# Swaps in a minibinder against RsmD

The target is 16S rRNA (guanine(966)-N(2))-methyltransferase RsmD from Clostridia.

Target sequence: MRIIAGSARGRRFDAPEGRNTRPTLDRVKEAMFGMIQFDIENTQVLDLFSGSGSLGLEALSRGGAHCVFCDNDKKSIQVIKHNVEALGFGGRSEVLFGDAFALLPLLSAEKRRFSLVLLDPPYESDFYSRAVNELVRLNLLEDGCIILAEHAFKRPPQFNCPNISCGKTHKYGDAAVTKIIYSEQREEQS

Starting binder sequence: QYFSVDVYRPLPGPRPTEEELERERERVEEVIRELRERFGLRVRLLPPERDPDYPFLYWEIEIRL

Folding the sequences together gives this model.
């Protein structure tokens, strides 16, 4: 696996062995970050279903200020910690082991706010809508926060949550990417 | 029904001072209080451990959802 752009461009990093989840393809990762190329600098990043940390590491390389990596698999956590240190991102990273839905209240109790969320759960899961609902409910999002969701093209997630808007879904083979924007105010224009 | 979360909190160096350790302890206790009071969660803080192979202290927090 490799970093596509930014300060660590071209550098390789490890993937967890024996994972039964698909890795994000380089072309999909390039497309995801191309959609936000003017918005990524100085972001507070949450990589909620991190796997190898591929998405969060890319965000840091491209100028993200800080990334919280979350995963419920201990092998993945060890790989993420190794990759973060190997790429020199240790001072801009935090790695949390646990169930995503237990970690979100913890982050809220710490009064954390994110400006970029990378959302790549298992395609068959219902975690897309759950995660967005919890992020909003727990006050974890900065105004204007971007959420990038990678999902199966034929199973687009549905969001029924105040204060968010979904952009167009972009197809990349069997994968798709949807950009979601959070706004603190639902401005009824006076 | 408890779900354990491991929090790997890097401290500002491989040998944190007693003051840095106390600051971290106070911060973790405040977070635990918030989880209990604001979210109504049943939370248990395990004694912290120093990882001999990594330059950080970590806390295990058990949360019942």
């Amino acid at each position: 696996m490799r970093i596509i752009a930014g300060s660590a461009r071209g550098r390789r990093f490890d993937a967890p062995e024996g994972r039964n989840t698909r890795p994000t393809l380089d072309r999909v990762k390039e497309a995801m970050f191309g959609m936000i190329q003017f918005d990524i600098e100085n972001t507070q990043v949450l990589d909620l279903f991190s796997g190898s940390g591929s998405l969060g590491l890319e965000a840091l390389s491209r100028g993200g200020a800080h990334c919280v990596f979350c995963d419920n698999d201990k092998k993945s956590i060890q790989v993420i910690k190794h990759n973060v240190e190997a790429l020199g991102f240790g001072g801009r990273s935090e790695v949390l082991f646990g169930d995503a839905f237990a970690l979100l209240p913890l982050l809220s109790a710490e009064k954390r706010r994110f400006s970029l969320v990378l959302l790549d759960p298992p395609y068959e899961s219902d975690f897309y809508s759950r995660a967005v609902n919890e992020l909003v409910r727990l006050n974890l999002l900065e105004d204007g926060c971007i959420i990038l969701a990678e999902h199966a093209f034929k199973r687009p997630p549905q969001f029924n949550c105040p204060n968010i808007s979904c952009g167009k879904t972009h197809k990349y083979g069997d994968a798709a990417v949807t950009k979601i924007i959070y706004s603190e105010q639902r401005e009824e224009q006076s | 029904q408890y779900f354990s979360v491991d929090v790997y909190r890097p401290l500002p160096g491989p040998r944190p001072t007693e003051e840095e350790l106390e600051r971290e302890r106070e911060r973790v206790e405040e977070v635990i209080r918030e989880l209990r009071e604001r979210f109504g969660l049943r939370v248990r803080l395990l004694p912290p451990e120093r990882d001999p192979d990594y330059p950080f202290l970590y806390w295990e927090i058990e949360i019942r959802l």

Every structure and binding change here is a computed prediction, not a measurement.

## Y8S

Problem: Which way does predicted affinity move with Y8S, in the binder's first strand?

Solution: Downward. Neither the Tyr8 nor the Ser8 version has a reliable placement on the target, so contacts cannot explain the drop. The starting design remains the template, the best design so far and the basis of each new candidate.

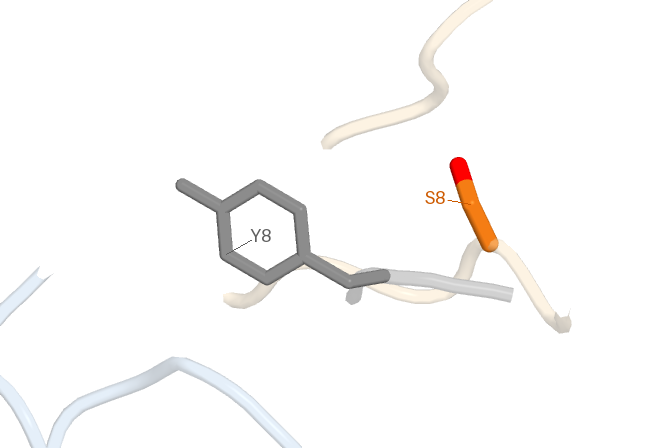
Y8S with the old binder laid onto the new pose, old side chain gray and new orange; target residues, blue elsewhere, are too distant to draw. In every panel, a dashed line is a polar contact in that particular model; the discussion ignores those that don't recur across predictions.

## Y8W

Problem: Could Y8W cost the binder some of its grip?

Solution: No, the predicted grip stays about as before. The larger aromatic ring leaves the binder's placement uncertain, and the template keeps Tyr8.

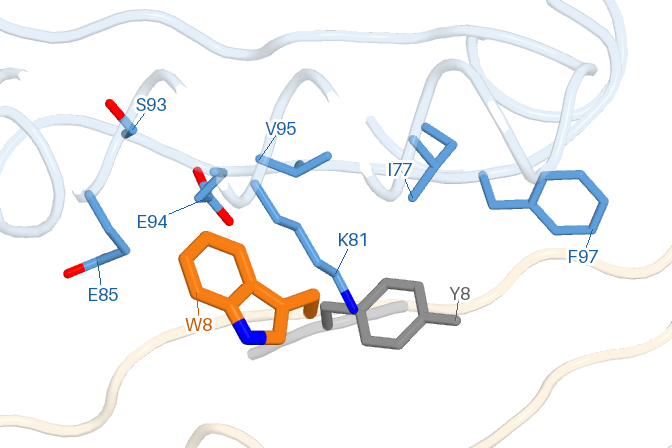
Y8W with target residues including Ile77, Lys81, Val95 and Phe97.

## L65F

Problem: Is binding better after L65F, at the binder's C-terminus, or not?

Solution: Not better; it is predicted to be roughly unchanged. With either hydrophobic side chain, the binder finds no dependable position on the target. Leu65 stays.

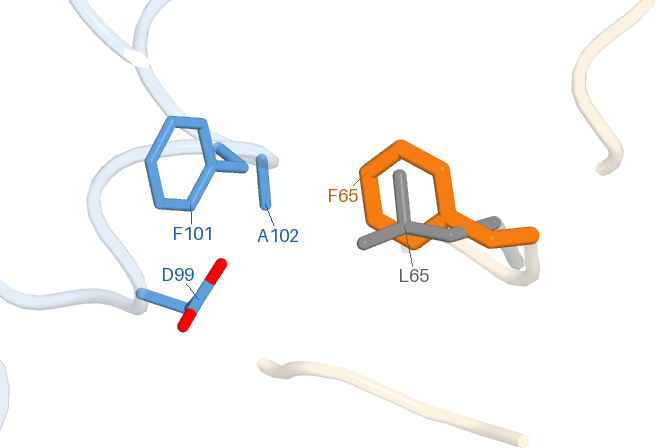
L65F with target Asp99, Phe101 and Ala102.

## D6E

Problem: Does D6E, in the first strand, make the binder bind better?

Solution: Yes, predicted binding goes up. With Asp6 the placement is uncertain, whereas Glu6 forms a salt bridge with target Lys74, rests against target Phe97 and shares a backbone hydrogen bond with it.

Glutamate keeps aspartate's negative charge and adds a methylene group. That extra reach plausibly lets it meet the lysine while the binder and target strands pair. This candidate becomes the template.

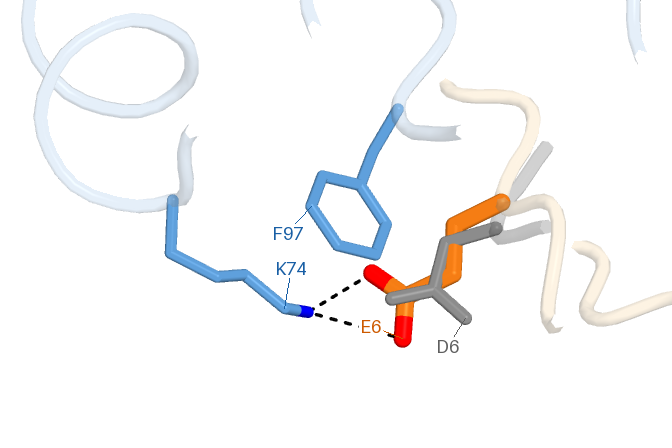
D6E with target Lys74 and Phe97.

## Y54L

Problem: What happens to binding with Y54L, in a binder loop?

Solution: It likely goes down. Binder Tyr54 lies against Lys81 and His82 on a target helix, and with Leu54 the binder's placement becomes uncertain. Leucine may be a poor substitute for a flat ring and a hydroxyl beside these polar residues. The swap is dropped.

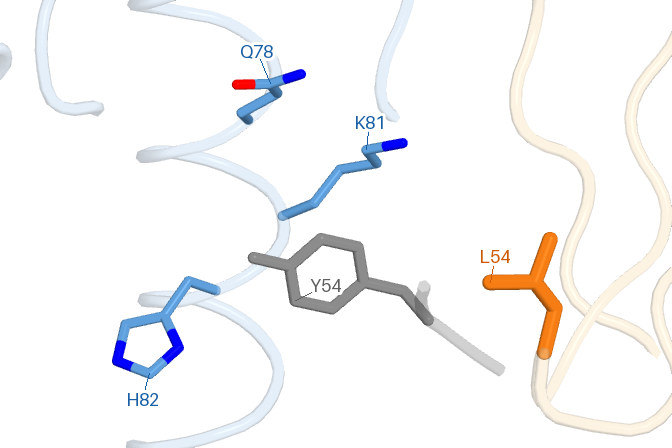
Y54L laid onto the earlier design's pose, with target Gln78, Lys81 and His82.

## F39N

Problem: Can I make F39N, in the binder's first helix, without worrying about losing binding?

Solution: No, predicted binding drops sharply. Binder Phe39 sits against target Ser108, Ala109 and Leu138, while the Asn39 candidate has no reliable pose. A small polar amide probably cannot cover this largely nonpolar patch as the ring does. Phe39 stays.

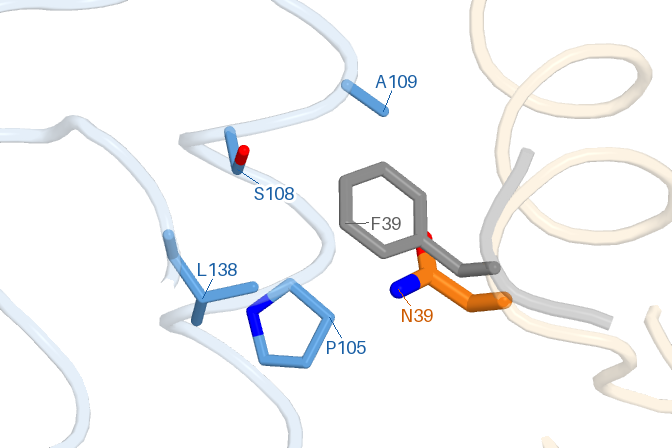
F39N with target Pro105, Ser108, Ala109 and Leu138.

## Y8S alongside Glu6

Problem: Which way does predicted affinity move with Y8S, now that the template carries Glu6?

Solution: Upward. Binder Tyr8 presses against target Ile77, Lys81 and Val95. Ser8 keeps the packing and backbone hydrogen bond with Val95 and forms a hydrogen bond to Lys81. Elsewhere, binder Phe3 loses its packing against target Asp99.

With the strands paired, a small hydroxyl side chain may suit the lysine better than a bulky ring does. The same swap fares worse in the starting design, so its effect depends on the background. The template now carries D6E and Y8S.

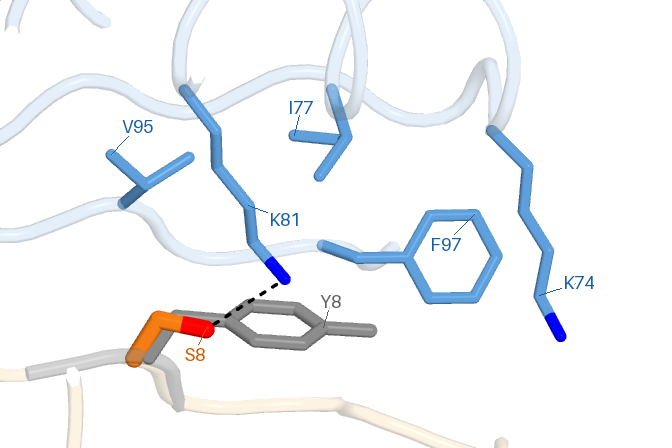
Y8S with target Lys74, Ile77, Lys81, Val95 and Phe97.

## F3H

Problem: Could F3H, early in the first strand, cost the binder some grip?

Solution: Yes, the predicted grip loosens greatly. Binder Phe3 only grazes target Ala102, and His3 only grazes target Asp99. Histidine is more polar, but such light contacts do not explain so large a loss. Phe3 is kept.

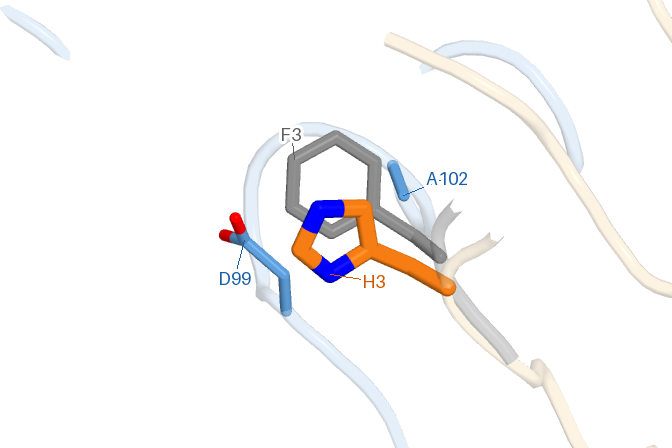
F3H with target Asp99 and Ala102.

## S4W

Problem: Is binding better after S4W, at the next position along the strand, or not?

Solution: No, it is predicted to be far worse. Binder Ser4 brushes target Phe97 and Gly98, and with Trp4 the binder has no dependable placement. The bulky indole may crowd the paired strands. The template keeps Ser4.

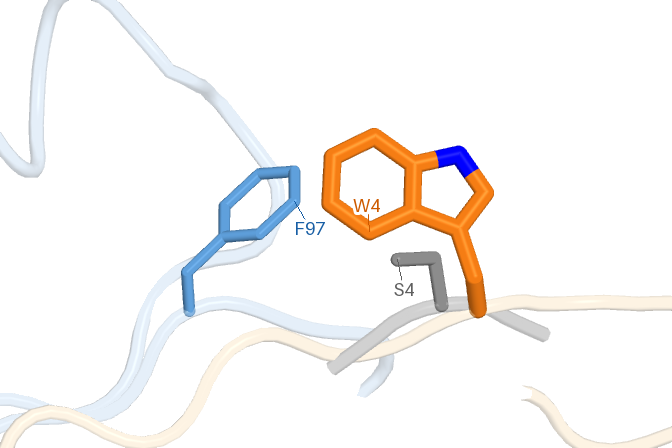
S4W with target Phe97.

## F56L

Problem: Does F56L, in the binder's third strand, improve binding?

Solution: No, modelled binding is much worse. Binder Phe56 nestles against target Lys81 and Val84, while Leu56 leaves the pose in doubt. Both side chains are hydrophobic, which suggests that the ring's size and shape matter here. The swap is discarded.

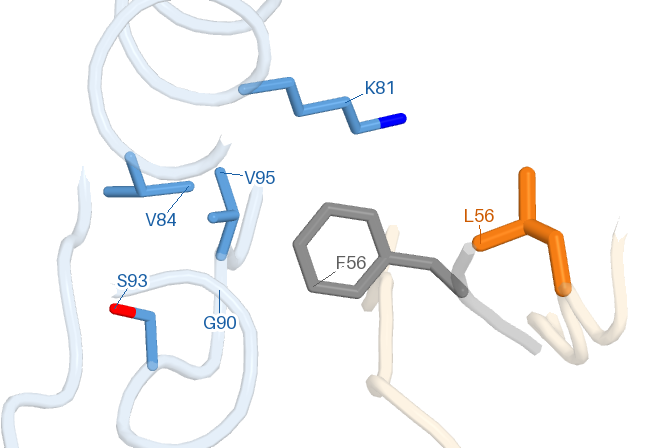
F56L laid onto the earlier design's pose, with target residues including Lys81, Val84 and Val95.

## E6N

Problem: What happens to binding in the E6N candidate?

Solution: It likely falls steeply. Binder Glu6 has a salt bridge to target Lys74 and a backbone hydrogen bond with target Phe97; Asn6 loses both and merely skims target Leu96 and Phe97. Further along, binder Val7 loses its packing against target Leu96, and binder Ser8 its hydrogen bonds to target Lys81 and Val95.

Aspartate has the charge without the length, and asparagine has neither, so this position appears to need both. Glu6 stays.

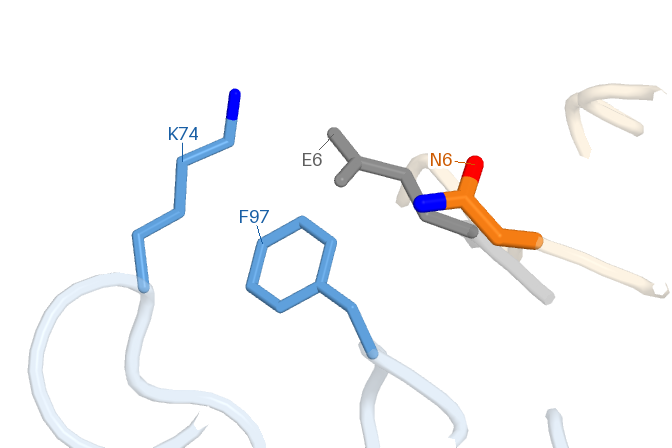
E6N with target Lys74 and Phe97.

## R9K

Problem: Can I make R9K, in the binder's first strand, without risking binding?

Solution: No, binding likely drops. Binder Arg9 forms salt bridges with target Glu94 and Glu110. Lys9 still lies against Glu94 but bridges only to Glu110. Arginine's broad guanidinium group probably spans the two carboxylates better than a single amine can. The template keeps Arg9.

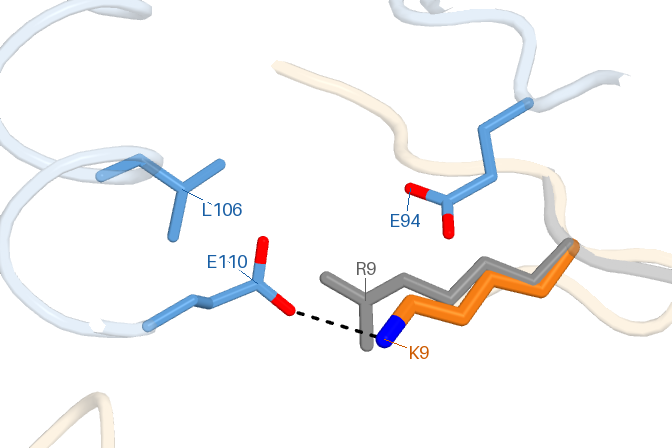
R9K with target Glu94, Leu106 and Glu110.

## Y58V

Problem: Which way does predicted affinity move with Y58V, in the binder's third strand?

Solution: Upward, by a large margin. Binder Tyr58 and Val58 each make only glancing contact with target Lys81, so local contacts do not explain the gain. Elsewhere, binder Arg38 gains a hydrogen bond to the backbone of target Ser108.

Valine is compact and well suited to strands, and may let the binder settle more closely onto the target. Y58V joins the template.

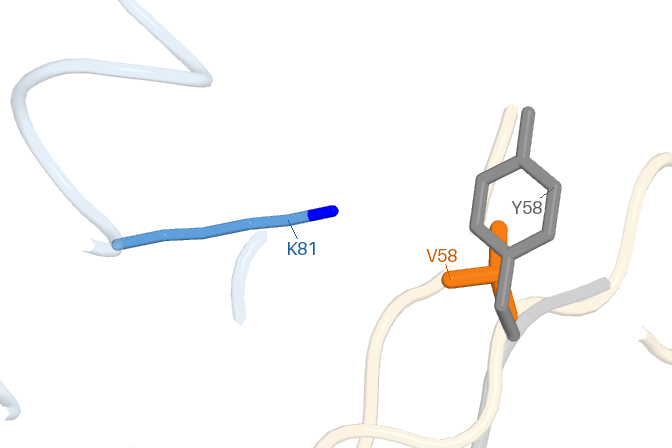
Y58V with target Lys81.

## R36F

Problem: Could R36F, in the first helix, cost the binder some grip?

Solution: Yes, the modelled grip loosens. Neither Arg36 nor Phe36 keeps a consistent contact with the target, but in this candidate binder Arg27 comes close to target Arg112. Repulsion between those positive charges may contribute to the loss. Arg36 stays.

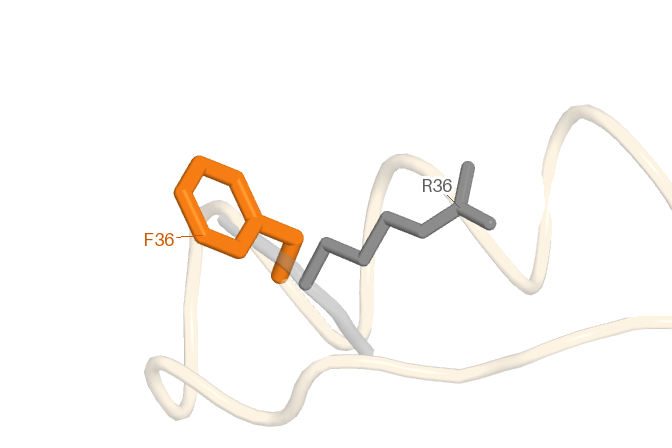
R36F, with no target residue near enough to draw.

## L65M

Problem: Is binding better after L65M, or not?

Solution: Not better; it is expected to hold about steady. Neither leucine nor methionine at the binder's C-terminus makes lasting contact with the target, which fits the lack of effect. The template is unchanged.

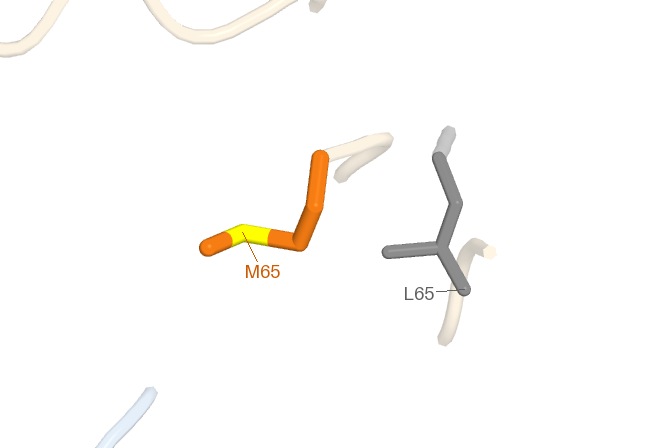
L65M, with no target residue near enough to draw.

## D6E, Y8S and Y58V together

The best design overall carries these three swaps. It has a confidently modelled interface and is predicted to bind far better than the start.

Final sequence: QYFSVEVSRPLPGPRPTEEELERERERVEEVIRELRERFGLRVRLLPPERDPDYPFLVWEIEIRL

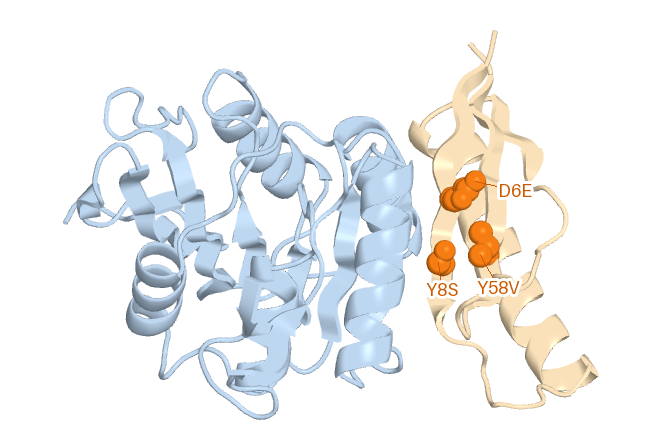
The whole final complex, target pale blue and binder pale orange, with the side chains changed by D6E, Y8S and Y58V as orange spheres.

## What this target wants from a binder

The predictions favor a binder strand paired with the target backbone at Val95 and Phe97. On that strand, they favor long, acidic Glu6 for target Lys74 and, once Glu6 is present, small, polar Ser8 for target Lys81. Binder Arg9 reaches both target Glu94 and Glu110. Nonpolar binder Phe3, Val5 and Val7 cover target Ala102, Leu103, Leu96 and Leu106.

Around the strand, the predictions favor aromatic rings: binder Tyr54 and Phe56 against the target helix bearing Lys81, and binder Phe39 against target Pro105 and Leu138. Binder Asp51 adds a salt bridge to target Lys81, and binder Arg38 hydrogen bonds to target Ser108. At binder position 58, compact valine is preferred to tyrosine.

In the binder, the predictions argue against shortening Glu6, trading Arg9 for lysine, or putting tryptophan at position 4. They also disfavor leucine at 54 or 56, polar replacements for Phe3 or Phe39, and phenylalanine at 36, even though that position makes no steady contact with the target.